# Recognition of a Paenibacillus rhodanese domain-containing protein by a helical minibinder

Target sequence: MKYIVPLLMLLALVTGCSGGSDEGSPEASEFLASKGYTVVSHKGGVVRYVLNGRLLASMPYMKDWALQEVDPTPYVGQTVEIERYVVTGHPLGAGEINVSVFLSGGKPIGGISFPPGESSEEASRSLDGRTLEEVTGKPMEAWQAEWLAKYGG

Starting binder sequence: SKPLTDDEKSAILFVKYFIQALQRGWPDVAAVALQTFIELIKDIPKYKELAEALLENLEKEDLKALIDFYKKNKEDFPQLKDYIKEIEQ

Computed backbone of the complex, before any changes:
């Protein structure tokens, strides 16, 4: 069975915006610099989504938002843009560290970081390098259950 | 063979997230995951043809390019085996 509906929605996302910049947002670079990180490069491209309850109930987006220690509710219905960067001077290590900055309305609203050599989304940490357990004070199963009870739906 | 880069490792996870969203009947979440997959691979030379084929086949509403890519490279991506079987059906 073919998965036709998601491809139509993807077409709207990919073909609807041709104005993206490979250099990234100056605001995101300034945000990272304000944290003490030195931007080495922008990794190109921008991922966009309109935040909703389905995204908040799906990995990796529920983890992304749990790592921010903010109530996601004010951002529901807003377009979130994700820009990827390489930085140095980061707590996770002496070398280059991959980070993502989340923006809404052109304003940085948070981010995540990835340990060196484990930069898959399952290894993501808060922008300053804390694990989800360190941020929430809870093991994975407990925070996920509470999160889904509050925001899933 | 060469170890997978960080972007390749993340890309494999976004195929997983894409399939999970399809299974839940959430095409909007699935579209975000597939967008992310394409963004992760589009600037990697050995995946340039895959990225172009996925973009081209969006008009045809077909995942054949992803399935063909897996079959040609299956020894490099054993993690995708079960996910690709899901979309072949």
């Amino acid at each position: 069975m073919k998965y036709i509906v998601p491809l139509l929605m993807l077409l709207a996302l990919v073909t609807g915006c041709s104005g993206g910049s490979d250099e990234g947002s100056p605001e995101a670079s300034e945000f990272l610099a304000s944290k003490g990180y030195t931007v080495v490069s922008h990794k190109g491209g921008v991922v966009r989504y309109v935040l909703n309850g389905r995204l908040l109930a799906s990995m990796p987006y529920m983890k992304d938002w749990a790592l921010q220690e903010v109530d996601p509710t004010p951002y529901v219905g807003q377009t979130v843009e994700i820009e990827r960067y390489v930085v140095t001077g980061h707590p996770l290590g002496a070398g280059e560290i991959n980070v993502s900055v989340f923006l809404s309305g052109g304003k940085p609203i948070g981010g995540i970081s990835f340990p060196p050599g484990e930069s898959s989304e399952e290894a993501s940490r808060s922008l300053d390098g804390r694990t989800l357990e360190e941020v929430t004070g809870k093991p994975m199963e407990a925070w996920q259950a509470e999160w889904l009870a509050k925001y899933g739906g | 063979s060469k170890p997978l880069t960080d972007d390749e490792k993340s890309a494999i996870l976004f195929v997983k997230y894409f399939i999970q969203a399809l299974q839940r009947g959430w095409p909007d979440v699935a579209a975000v995951a597939l967008q992310t997959f394409i963004e992760l691979i589009k600037d990697i030379p050995k995946y340039k043809e895959l990225a172009e084929a996925l973009l081209e086949n969006l008009e045809k509403e077909d995942l054949k390019a992803l399935i063909d890519f897996y079959k040609k490279n299956k020894e490099d991506f054993p993690q995708l085996k079960d996910y690709i079987k899901e979309i072949e059906q």

The target was a rhodanese domain-containing protein from Paenibacillus, and the binder an 89-residue miniprotein. Binder helix 1 ran along the target's polar Gly117–Glu122 segment and reached Met59 and Pro60. The following loop and helix 2 met the target's Val47, Tyr49, Arg54, Leu55 and Tyr61, while helix 3 lay against its hydrophobic N-terminal helix.

All structures and changes in binding were computed, not measured in the laboratory. Each trial made one or more replacements in the working design, the best binder up to that point.

## Helix 1 and the serine- and glutamate-rich segment

The first trial, D6H, gave a predicted gain. Binder Asp6 had touched only target Ser119. Histidine kept a hydrogen bond to that residue, added one to its backbone, and reached the target's Asn98, Phe114 and Ser120 as the binder shifted. The broader contact of the ring probably helped, and His6 entered the working design.

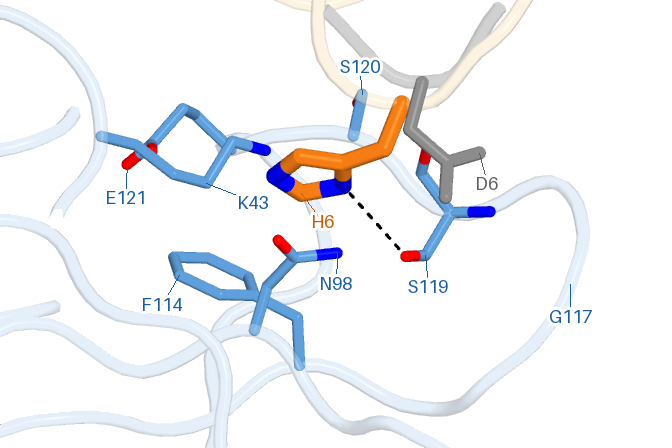
D6H, with the old side chain in gray, the new one in orange, and target residues including Asn98, Phe114 and Ser119 in blue. In every panel, a dashed line is a polar contact in that particular model; the text goes by what most predictions agree on, which may be fewer bonds.

K9L/A30V was disfavored by the calculation. Binder Lys9 had formed a salt bridge with target Glu118 and a hydrogen bond to its backbone, neither of which a leucine side chain can supply. Position 30 had no steady target contact before or after, although an effect of valine within the binder could not be excluded.

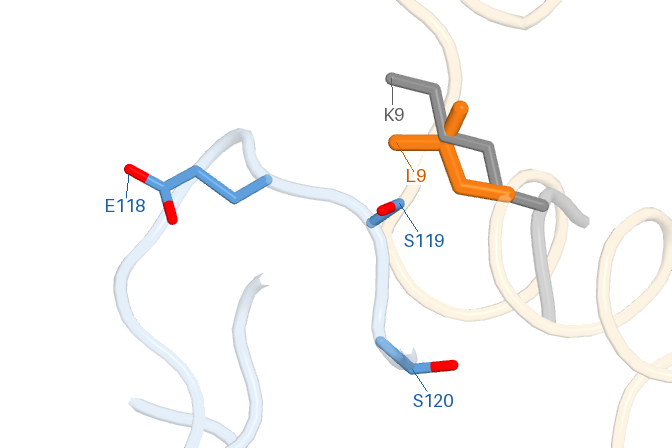
K9L beside target Glu118, Ser119 and Ser120.

F14R/P27A brought a predicted loss. Binder Phe14 had rested on target Pro60 and Glu121; arginine stayed on Pro60, paired with Glu121 and hydrogen-bonded to Tyr61. These polar links may not have repaid the loss of the aromatic ring, but the change to Ala27 also removed a contact with target Leu7.

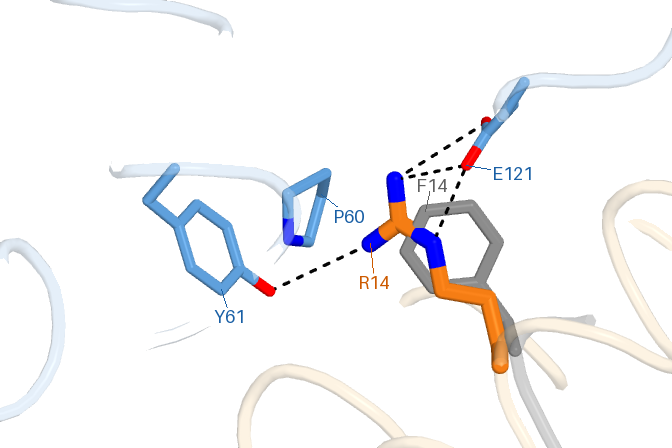
F14R with target Pro60, Tyr61 and Glu121.

## Around the loop between helices 1 and 2

W26Y/V32M was computed to be unfavorable. The smaller ring at binder position 26 retained target Arg54 but no longer reached Ala57. Methionine at 32 still met target Tyr49 and Leu55 but exchanged Tyr61 for Arg48. Either replacement could have loosened the fit.

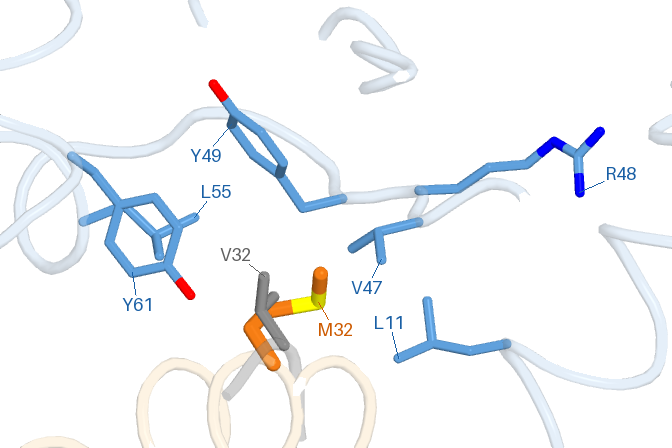
V32M among target Arg48, Tyr49, Leu55 and Tyr61.

A large predicted loss followed L22F/A30D. Binder Leu22 had only grazed target Met1, and neither new residue held a steady contact, so local interactions did not explain the result. The binder moved and its His6 lost hold of target Ser119, suggesting an indirect effect.

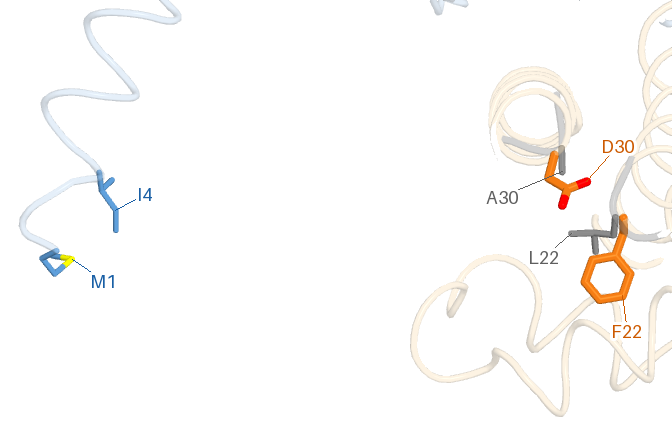
L22F/A30D with target Met1 and Ile4.

L13I/P27A was predicted to be tolerated, with essentially no change, and was not carried forward. Binder Ile13 kept target Glu122 but lost Glu121, while Ala27 only brushed target Tyr3 and Leu7, where proline had packed. New contacts from binder Asn73 and Asp76 to target Val5 may have compensated.

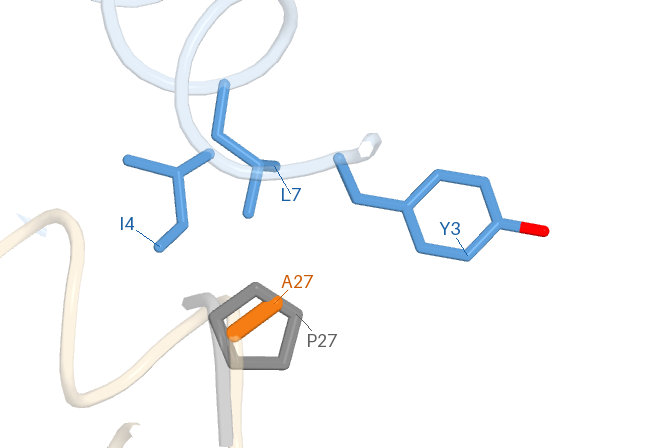
P27A near target Tyr3, Ile4 and Leu7.

## The target strand and the Arg54–Tyr61 surface

The calculation favored E39Y/E61R. Binder Glu39 had touched target Gly45 and Val47; tyrosine lay along Lys43 through Val46, reached Arg84 and hydrogen-bonded to the Lys43 backbone. Glycines leave the main chain exposed, a plausible platform for a flat ring. Binder position 61 had no steady contact in either form, making Tyr39 the likelier contributor, though it was not tested alone. Both replacements were kept.

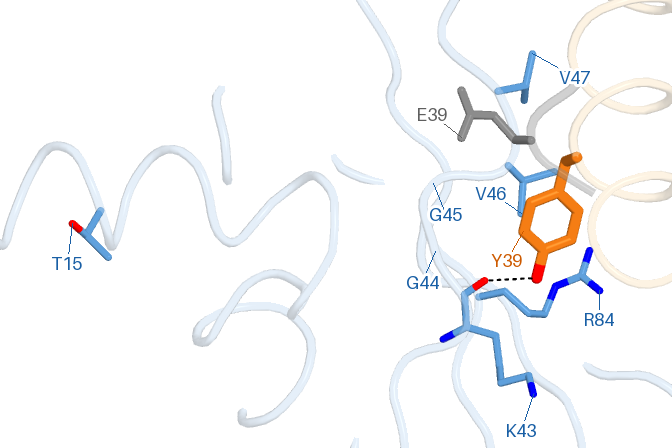
E39Y with target Lys43 through Val47 and Arg84.

A33D was predicted to be damaging. The backbone of binder Ala33 already hydrogen-bonded to target Tyr61, and aspartate added a side-chain bond as the binder shifted. The cost of stripping water from a carboxylate may have exceeded the value of that bond.

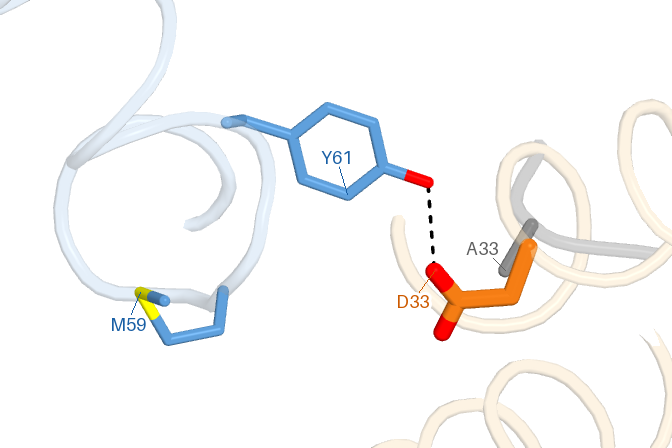
A33D near target Met59 and Tyr61, with the old binder laid onto the new pose.

F14L/D28L was strongly disfavored by the calculation, which found no reliable placement for the binder. Its Asp28 had hydrogen-bonded to target Asn52 and formed a salt bridge with Arg54, while its Phe14 had covered target Pro60 and Glu121. Leucine could reproduce neither the charge nor the aromatic face, but the two effects were not separated.

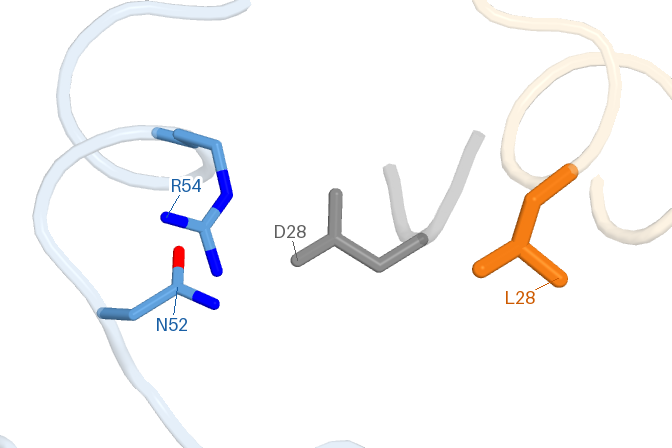
D28L near target Asn52 and Arg54, with the variant laid onto the earlier design's pose.

For W26Y/L40K, the predicted loss was large. Binder Tyr26 again failed to reach target Ala57. Binder Leu40 had leaned on target Glu121, whereas lysine put a positive charge near target Arg84. Repulsion may have contributed to the shift that parted binder Tyr39 from target Lys43.

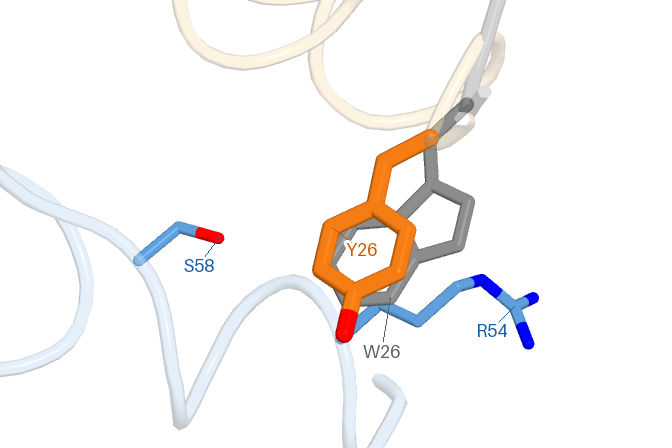
W26Y near target Arg54 and Ser58, with the old binder laid onto the new pose.

V29P/V32S was computed to be highly unfavorable. Binder Pro29 preserved valine's contacts with target Arg54 and Leu55, although proline might have strained the helix. Binder Ser32 hydrogen-bonded to target Tyr61 but gave up nonpolar packing against Tyr49, Leu55 and Tyr61, probably a poor exchange.

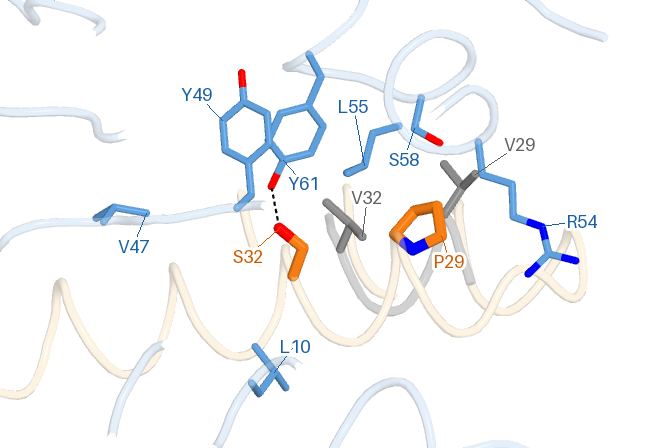
V29P/V32S with target Tyr49, Arg54, Leu55 and Tyr61.

The single replacement Y17I produced a predicted loss. Binder Tyr17 had lain against target Met59 and Pro60, which the shorter, branched isoleucine scarcely reached. The binder also shifted, its Arg24 and Trp26 releasing target Ala57, so the ring appeared to help seat this whole region.

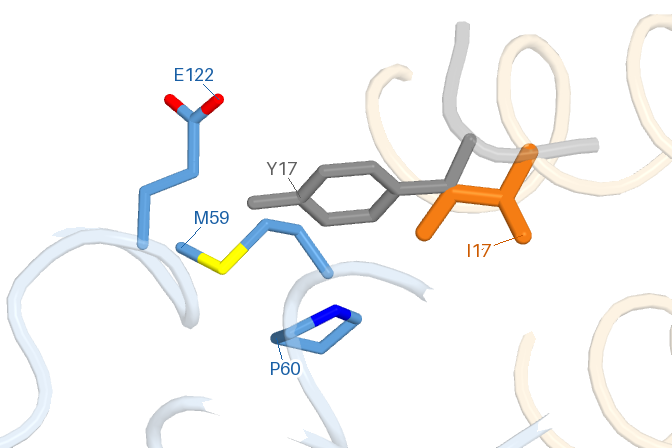
Y17I beside target Met59, Pro60 and Glu122.

V32E/A33N was predicted to be severely damaging. Of valine's target partners, binder Glu32 retained only Leu55, and binder Asn33 bonded to target Tyr61 through its side chain instead of its backbone. A charge probably suited this nonpolar patch poorly, though either replacement could have contributed.

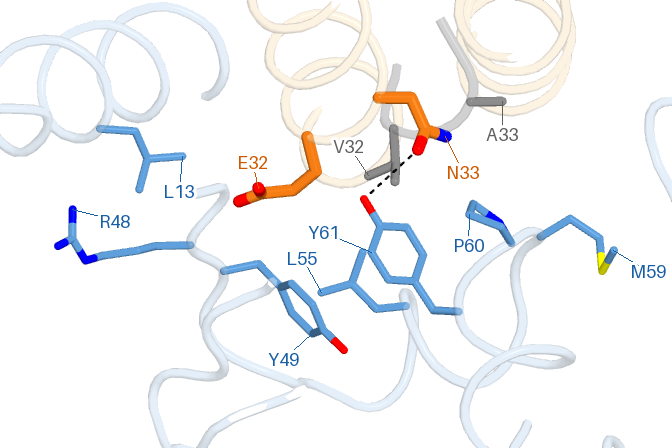
V32E/A33N among target Tyr49, Leu55 and Tyr61.

## The flanks of the interface

H6E/W26N led to a large predicted loss. Binder Glu6 kept the hydrogen bond to the target's Ser119 backbone but brought a like charge close to Glu118. Binder Asn26, lacking tryptophan's broad ring, touched target Arg54 but not Ala57. Repulsion and reduced packing were both plausible causes.

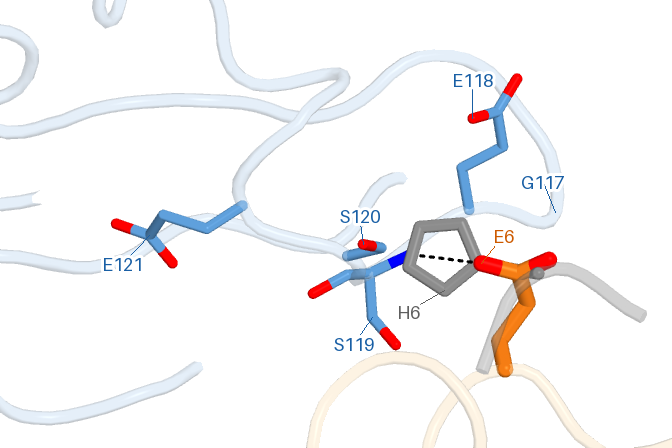
H6E beside target Gly117 through Glu121.

H6D/I38V was predicted to be advantageous and became the working design. Binder Ile38 had made no steady contact, but in the shifted complex valine met target Leu10 and Val14, and binder Leu55 gained target Leu7 and Leu11. The restored binder Asp6 touched target Gly117 and Ser119 without histidine's hydrogen bond. Closer hydrophobic packing may have outweighed that sacrifice, or the preference at position 6 may have changed with the pose.

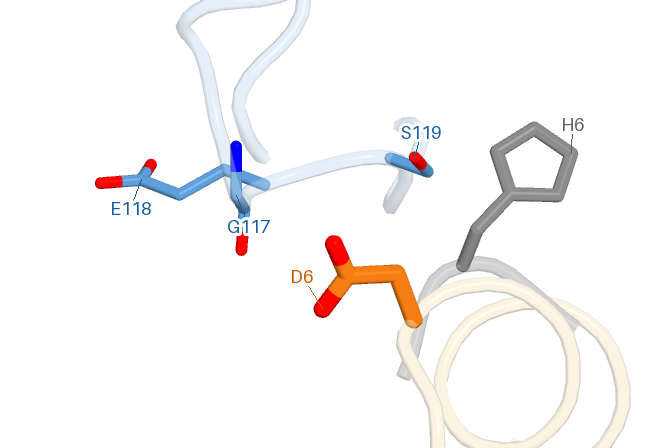
H6D near target Gly117, Glu118 and Ser119, with the old binder laid onto the new pose.

## The interface as a whole

The best design carried I38V/E39Y/E61R, with position 6 back at aspartate. Its interface was confidently modelled, and its predicted gain over the start was large.

Final binder sequence: SKPLTDDEKSAILFVKYFIQALQRGWPDVAAVALQTFVYLIKDIPKYKELAEALLENLEKRDLKALIDFYKKNKEDFPQLKDYIKEIEQ

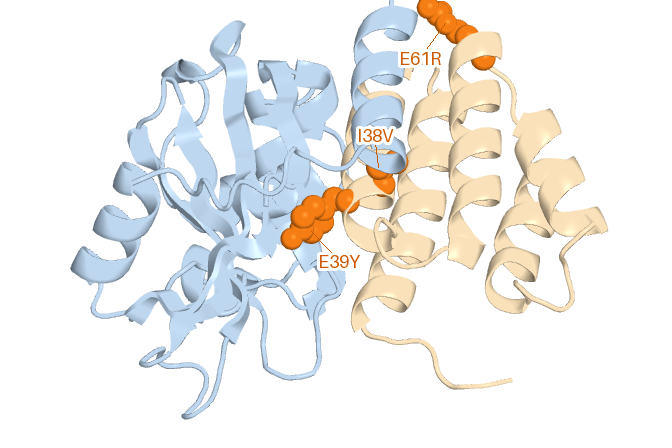
The final complex, with the target in pale blue, the binder in pale orange, and side chains that differ from the start as orange spheres.

The predictions favored a binder with aromatic rings on the target's exposed surfaces: Phe14 and Tyr17 around target Pro60, Trp26 across target Arg54 and Ala57, and Tyr39 along the target's Lys43–Val46 stretch. They also favored compact nonpolar side chains on helix 2, with Val29 and Val32 around target Leu55 and Val38 against the target's N-terminal helix, alongside an acidic Asp28 facing target Asn52 and Arg54. Among these, only Tyr17 was tested alone; the other preferences were inferred from paired replacements. Binder position 6 accepted histidine or aspartate, depending on context.

The calculation disfavored designs that shrank or removed those rings, put polar side chains at binder positions 32 or 33, removed the salt bridges of binder Lys9 or Asp28, or placed lysine at position 40 near target Arg84. An added hydrogen bond or salt bridge was not enough to secure a predicted gain, particularly where it displaced nonpolar packing.